# Mutating a minibinder against a Moorena DUF2267 protein

The target is a DUF2267 domain-containing protein from the cyanobacterium Moorena, and the sequence shown may be a single domain of it. The site is mostly helical and rich in acidic side chains.

Target: MTFAQKNVKAFIHLLQNTPGLFNTQDRQTLAEKIPEDIEEISELILDWCDEQLPEINDALQQVRRSFPDDEPIKELGPGGTFPTPETKAEDEKNLRETLINELRKSSPPETKKPNTPKG

Starting binder, 80 residues: SMSPQERRRTVEMVKRLVAREYRARVAKRGAKATPKVRRKIAKSLYIQAVEYQEKRVDPETVRQIAIELTPLVRYLLNNN

Predicted structure:
Amino acid sequence: MTFAQKNVKAFIHLLQNTPGLFNTQDRQTLAEKIPEDIEEISELILDWCDEQLPEINDALQQVRRSFPDDEPIKELGPGGTFPTPETKAEDEKNLRETLINELRKSSPPETKKPNTPKG
Amino acid sequence: SMSPQERRRTVEMVKRLVAREYRARVAKRGAKATPKVRRKIAKSLYIQAVEYQEKRVDPETVRQIAIELTPLVRYLLNNN
Repeated sequence: MTFAQKNVKAFIHLLQNTPGLFNTQDRQTLAEKIPEDIEEISELILDWCDEQLPEINDALQQVRRSFPDDEPIKELGPGGTFPTPETKAEDEKNLRETLINELRKSSPPETKKPNTPKG
Repeated sequence: SMSPQERRRTVEMVKRLVAREYRARVAKRGAKATPKVRRKIAKSLYIQAVEYQEKRVDPETVRQIAIELTPLVRYLLNNN
């Protein structure tokens, strides 16, 4: 997984799991700016997070650090799946579409929980 | 921990890699490499380099890398 892919996946995770970090205006503004190239998307995300609050930048870093170094690929050894150029391009297109969809979702009210299971 | 000589070599190697990659990405963007875009490229490479080394070298070496990458990034941005 490339550094750019890590940044996009980490940002998607924040949108999904900590939506209170983002307001509707920011989501809409970002959704309009998402370029096609994954490297450019990653650069935009890093720049945006750096300009906001230190809390957002720190949260992105924590999620980014947890992904590729968690050993699942390392533990698989030589028999693991290795992405090809075609697979990589399709994965990046899917990441871009997922990001845009998450940005365009209406943010729930900051405390709204339709169902409140204990955990 | 790393020796001072090993630390110096690592820091210099990281600086060369960042400068080379910066120039390659700017060249790839061509006319779209505006000053704003170049700043985003440099910021991305700074973060990537620091995080890559955090997992591979001691914290003092990481600190030295961060200290020396800052003026390198300034230099690269001023020289287009």

All structures and outcomes here are model predictions, and experiments might show something different.

The target presents an acidic stretch from Asp37 to Asp50, a hydrophobic patch at Phe3 and Leu46, and a basic pair, Arg64 and Arg65. The starting binder meets the acids with Arg25 and Arg29 on helix 1 and Lys40 and Lys43 on helix 2. Further along helix 2, Ile47 covers the hydrophobic patch, Glu51 and Glu54 pair with the target's arginines, and Lys55 reaches target Asp69. Each design is built on, and compared with, the incumbent: the best design so far.

## Design 1: R25Y and K40N

Binder Arg25 forms a salt bridge with target Glu39, and binder Lys40 lies against target Asp47. With both mutations, the design ranks lower, and the starting binder stays.

Tyr25 and Asn40 touch the same partners, but the Glu39 bridge is gone. The pose shifts: binder Lys36 gains salt bridges, while binder Arg29 stops packing against target Glu40. Removing two positive charges opposite an acidic surface is the likely cost.

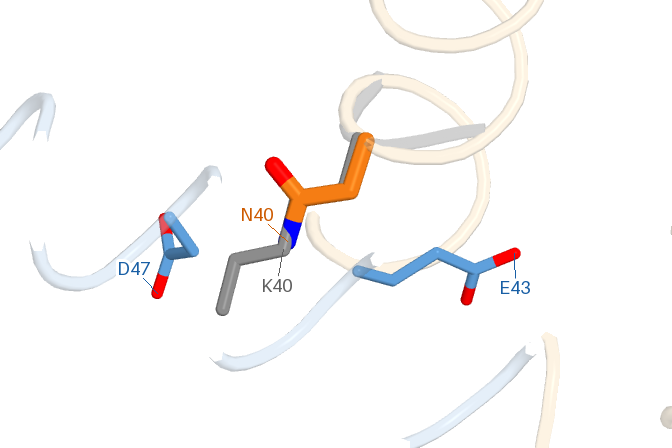
K40N near target Glu43 and Asp47, with the old binder laid onto the new pose, the old side chain gray, the new one orange and target residues blue. In every panel, a dashed line is a polar contact in that particular model; the text counts only contacts that most of the models share.

## Design 2: Q48E and Y52K

On helix 2, Gln48 rests on target Phe3, and Tyr52 has no steady partner. Predicted affinity is higher, and this design becomes the incumbent.

Glu48 keeps the Phe3 contact, and Lys52 only grazes target Asp70. In a shifted pose, binder Glu51 gains packing and a salt bridge with target Arg65. That pairing may explain the gain, which cannot be assigned to either mutation alone.

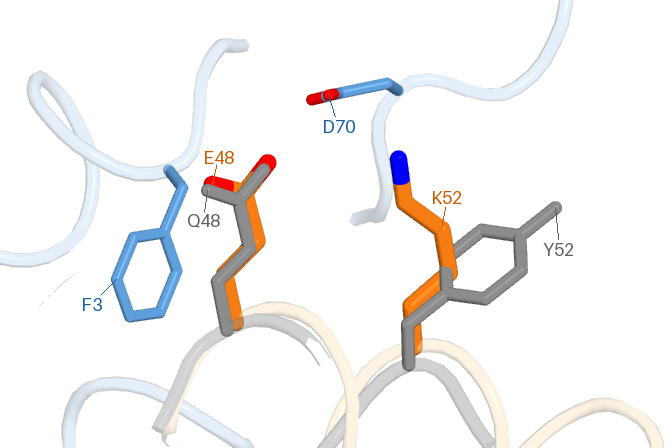
Q48E and Y52K with target Phe3 and Asp70.

## Design 3: I41G and S44I

Binder Ile41 brushes target Glu43, while Ser44 lightly touches target Phe3, Glu43 and Leu46. The result is far inferior by the score.

The model cannot place this binder with confidence. Glycine may weaken helix 2, and branched isoleucine may crowd the space that serine occupies.

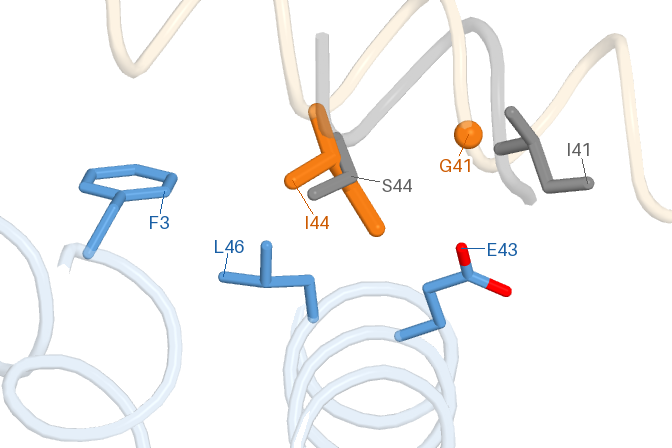
S44I and I41G with target Phe3, Glu43 and Leu46.

## Design 4: R25H and E54W

In the incumbent, Arg25 makes only glancing contact with target Glu39 and Glu43, and Glu54 bridges to target Arg65. By the model, the double mutant is much less likely to bind.

No reliable pose emerges. Histidine is short and mostly neutral, and tryptophan cannot form a salt bridge, so charge matching probably suffers at both ends of the interface.

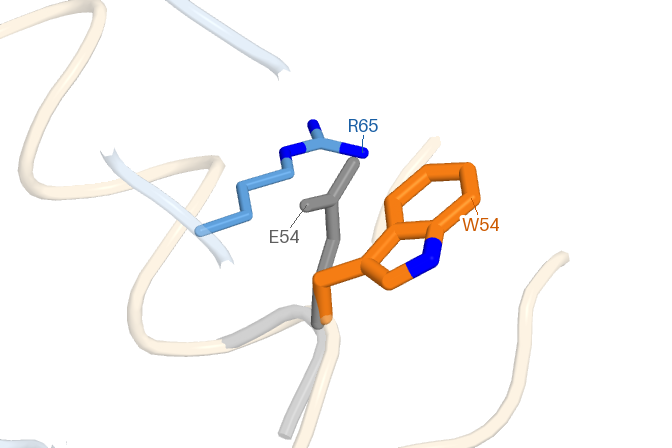
E54W beside target Arg65, with the variant laid onto the earlier design's pose.

## Design 5: K40R

Binder Lys40 packs against target Asp47 without forming a salt bridge. The arginine version ranks higher and takes over as incumbent.

Arg40 keeps the packing and adds the bridge. Since the charge is unchanged, the benefit probably comes from the guanidinium group, which reaches further and can hydrogen-bond to both oxygens of a carboxylate.

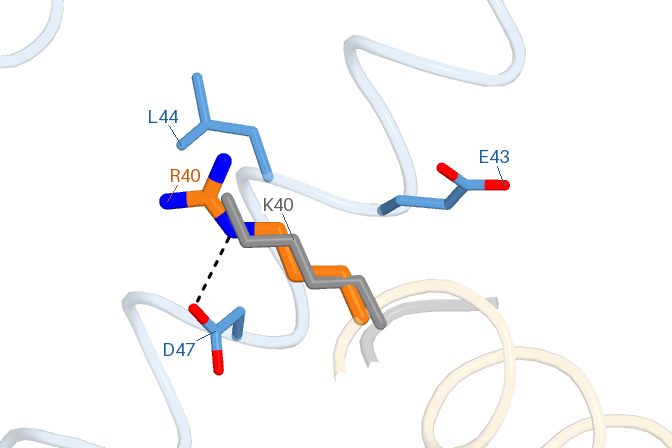
K40R with target Glu43, Leu44 and Asp47.

## Design 6: I41A and V73I

Binder Ile41 sits at the edge of target Glu43, and Val73, on helix 3, makes no lasting target contact. This design is superior by the score, so both mutations are carried forward.

Ala41 still just brushes Glu43, and Ile73 has no steady partner either, so these contacts do not explain the gain. Alanine may favor the helix or leave its neighbors more room, and isoleucine may improve the binder's own packing.

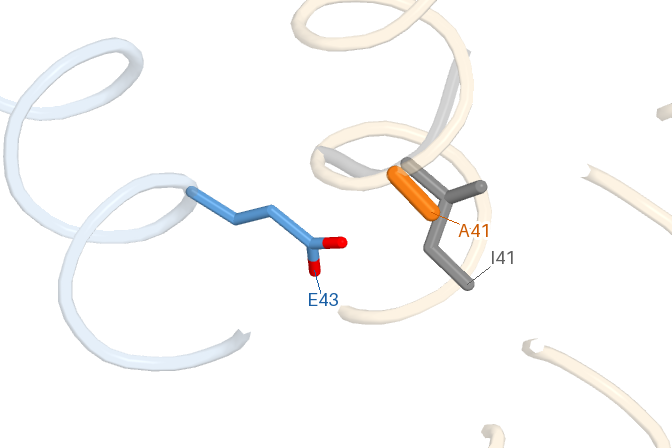
I41A beside target Glu43.

## Design 7: R29K

Binder Arg29 packs against target Glu40 and forms salt bridges with both Glu40 and Glu43. Predicted affinity is far lower with lysine, and design 6 remains the incumbent.

Lys29 keeps both bridges but loses the packing, and binder Lys36 picks up a bridge to target Glu51. Charge alone seems insufficient here; arginine's broad, flat head may matter too.

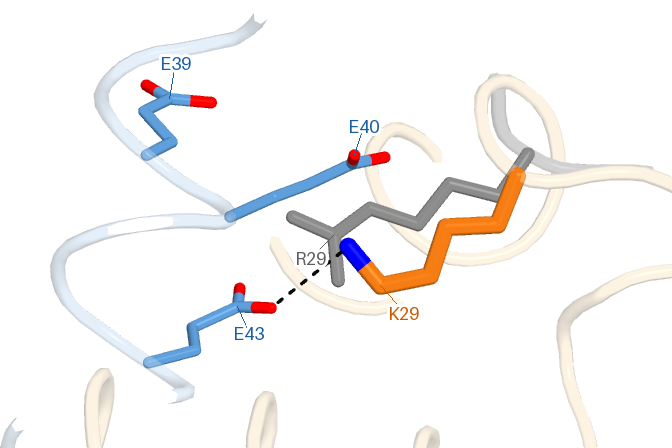
R29K with target Glu39, Glu40 and Glu43.

## Design 8: R25A and E51L

Binder Arg25 now lies against target Glu39 and bridges to Glu39 and Glu43. Binder Glu51 bridges to target Arg64 and Arg65, also packing against the latter. The double mutant ranks far lower.

Its placement on the target is uncertain. Neither alanine nor leucine can pair with a charge, so two separate anchors are probably lost at once.

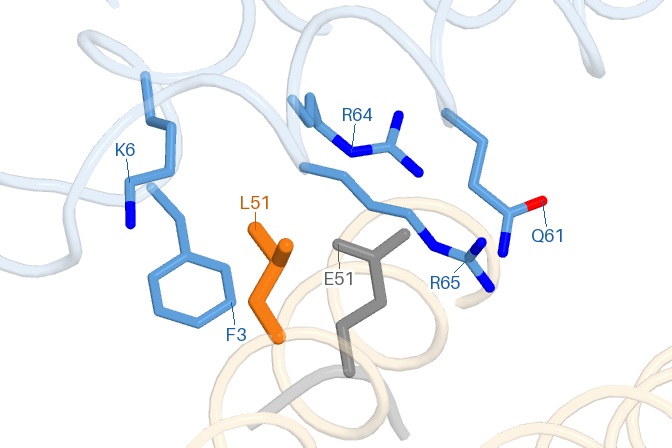
E51L with target Phe3, Lys6, Gln61, Arg64 and Arg65.

## Design 9: R29A

This mutation trims the arginine that joins target Glu40 and Glu43 to a methyl group. The model finds the design much less likely to bind.

Ala29 holds no steady contact with the target. With no other mutation present, the loss of the arginine's bridges and packing is the natural explanation.

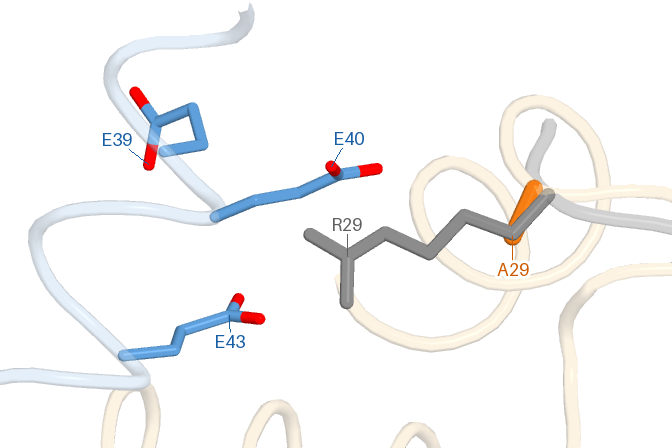
R29A with target Glu39, Glu40 and Glu43.

## Design 10: R40K

In the incumbent, Arg40 packs against target Glu43, Leu44 and Asp47 and bridges to Asp47. Restoring lysine gives a design far inferior by the score.

Lys40 retains only the packing on Asp47, and binder Lys43 stops packing against target Asp50. This agrees with design 5: arginine appears to supply both a better bridge and a wider contact surface.

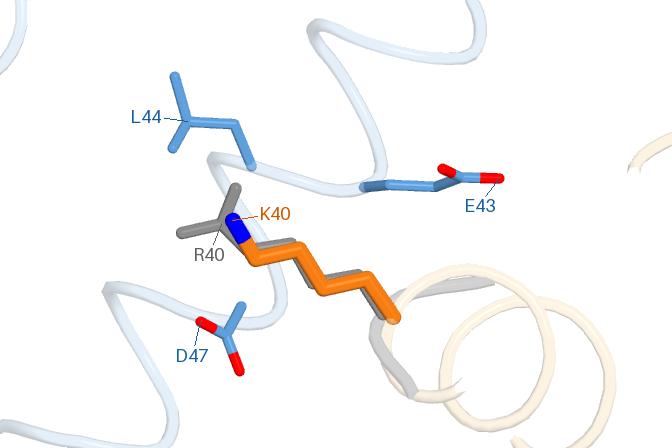
R40K with target Glu43, Leu44 and Asp47.

## Design 11: R25I and K28E

On helix 1, Arg25 pairs with target Glu39 and Glu43, and Lys28 with Asp37 in a target loop. Together, the mutations give much lower predicted affinity.

Neither new residue keeps a steady contact, and binder Arg29 also loses its hold on target Glu40. Removing one positive charge and reversing another probably loosens this part of the helix from the acidic surface.

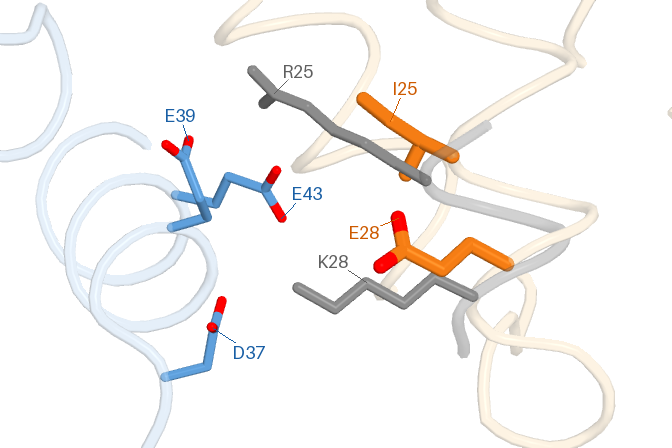
R25I and K28E with target Asp37, Glu39 and Glu43.

## Design 12: R29T

A small polar residue replaces binder Arg29, the partner of target Glu40 and Glu43. The design ranks lower.

Thr29 is uncharged and apparently too short to keep either contact. All three substitutions point to a preference for arginine, though the contacts do not explain why threonine costs less than lysine or alanine.

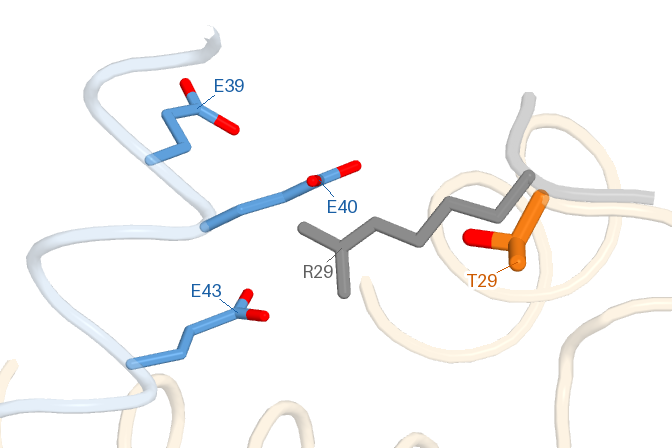
R29T with target Glu39, Glu40 and Glu43.

## Design 13: S44M

Binder Ser44 only skims target Phe3, Glu43 and Leu46. With methionine, the design is less likely to bind, by the model.

Met44 packs against all three, plus target Ala4 and Ser42, but binder Lys43 loses its packing on target Asp50. The extra bulk may disturb how helix 2 sits, which would also fit design 3. More contact does not guarantee a better fit.

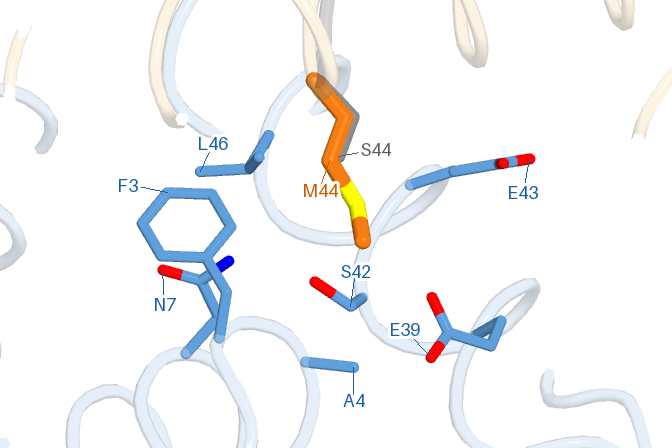
S44M with target Phe3, Ala4, Asn7, Glu39, Ser42, Glu43 and Leu46.

## Design 14: A41V

Binder Ala41 has just a light contact with target Glu43. The valine variant is inferior by the score.

Val41 presses more closely on Glu43. A larger nonpolar group offers little to a carboxylate and may hinder its pairing with the binder's arginines.

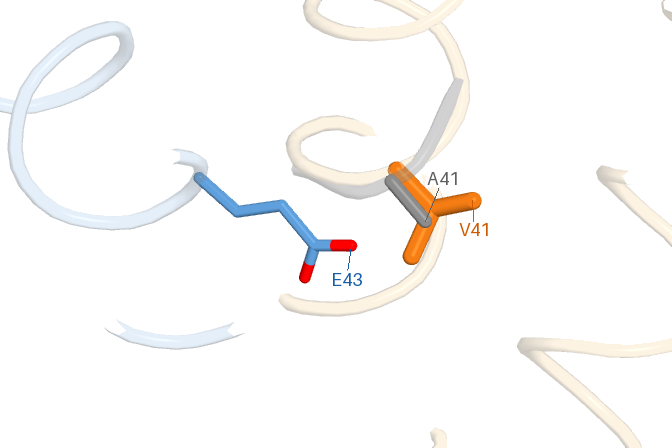
A41V beside target Glu43.

## Design 15: A41V and E51Q

Binder Ala41 borders target Glu43, while Glu51 pairs with target Arg64 and Arg65. This combination ranks far below the incumbent.

Val41 only grazes Glu43 here. Gln51 hydrogen-bonds to Arg64 and packs against it, but both salt bridges are gone. Because A41V alone costs less, the additional drop suggests that position 51 needs its negative charge.

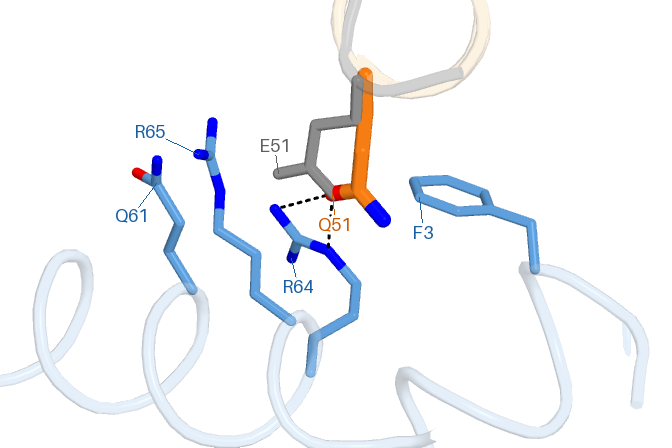
E51Q with target Phe3, Gln61, Arg64 and Arg65.

## Design 16: R29E and K43L

Binder Arg29 bridges to target Glu40 and Glu43, and binder Lys43 to target Asp47 and Asp50. Predicted affinity is far lower for the double mutant.

The model settles on no trustworthy complex. Glu29 would face like charges, and Leu43 cannot pair with the aspartates; their separate costs are unknown.

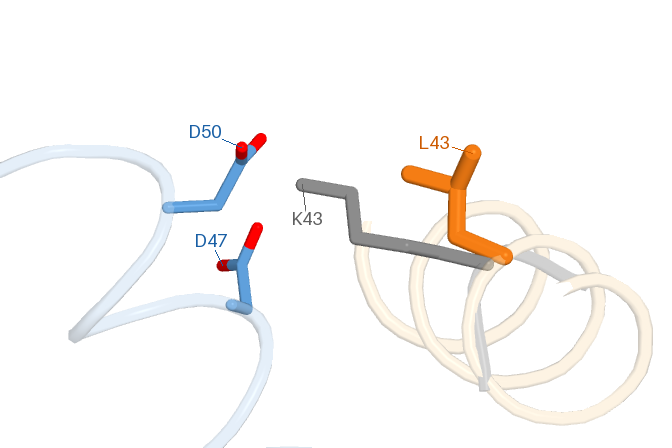
K43L near target Asp47 and Asp50, with the variant laid onto the earlier design's pose.

## Design 17: A41L

Leucine replaces the binder alanine that brushes target Glu43. By the model, binding is much less likely.

Leu41 packs against Glu43, while binder Arg25 loses its bridge to that residue and Arg29 loses both packing and bridge to target Glu40. As with valine, bulk here seems to interfere with the surrounding charge pairs. The original isoleucine also belongs to a lower-ranked design, though position 73 differs there too.

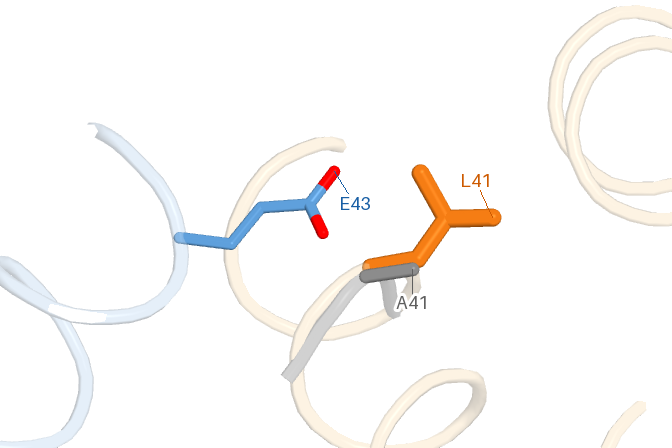
A41L beside target Glu43.

## Design 18: R40E and A41K

Binder Arg40 lies across target Glu43, Leu44 and Asp47, bridging to Asp47, and Ala41 lightly touches Glu43. The design is far inferior by the score.

It has no dependable pose. Glu40 is likely repelled by the acidic surface, and a lysine one position along does not compensate, perhaps because there is little room for it.

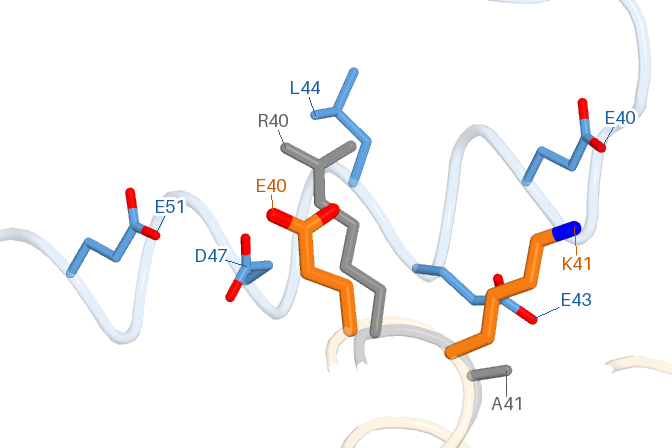
R40E and A41K with target Glu40, Glu43, Leu44, Asp47 and Glu51, the variant laid onto the earlier design's pose.

## The final design

Design 6 is the best overall, carrying K40R, I41A, Q48E, Y52K and V73I. It ranks far higher than the starting binder, and its predicted interface is confident.

Final binder: SMSPQERRRTVEMVKRLVAREYRARVAKRGAKATPKVRRRAAKSLYIEAVEKQEKRVDPETVRQIAIELTPLIRYLLNNN

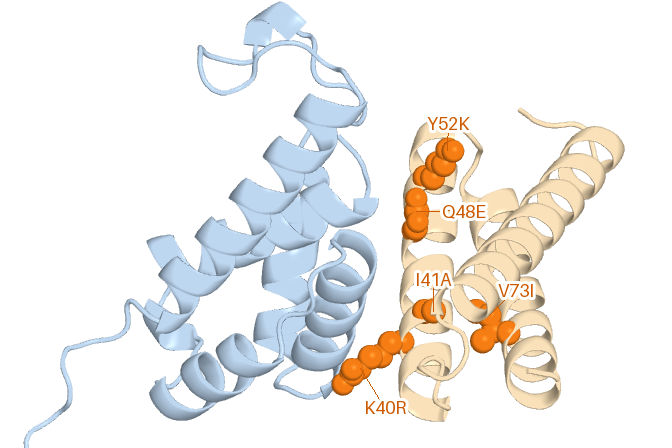
The final complex, with the target pale blue, the binder pale orange and side chains that differ from the start shown as orange spheres.

## What this target wants

The predictions favor positive side chains along the target's acidic stretch. The clearest preferences are for arginine at binder position 29, against Glu40 and Glu43, and at position 40, against Asp47; even lysine does worse at both. Binder Arg25, Lys28 and Lys43 extend this network, although they are only mutated alongside other residues.

Opposite target Arg64 and Arg65, the predictions favor acids: glutamate at binder position 51 and, on weaker evidence, at 54. Binder Ile47 and Glu48 cover target Phe3, with Ile47 also on Leu46, and Lys55 pairs with target Asp69. Positions 47 and 55 are untested, as are the like-charge approaches of binder Glu21 to target Glu39 and binder Lys55 to target Lys6.

Small residues fare best beside target Glu43, with alanine at binder position 41 and serine at 44. The model disfavors adding nonpolar bulk there, even when it makes more contact, and removing or reversing the charges that carry the interface.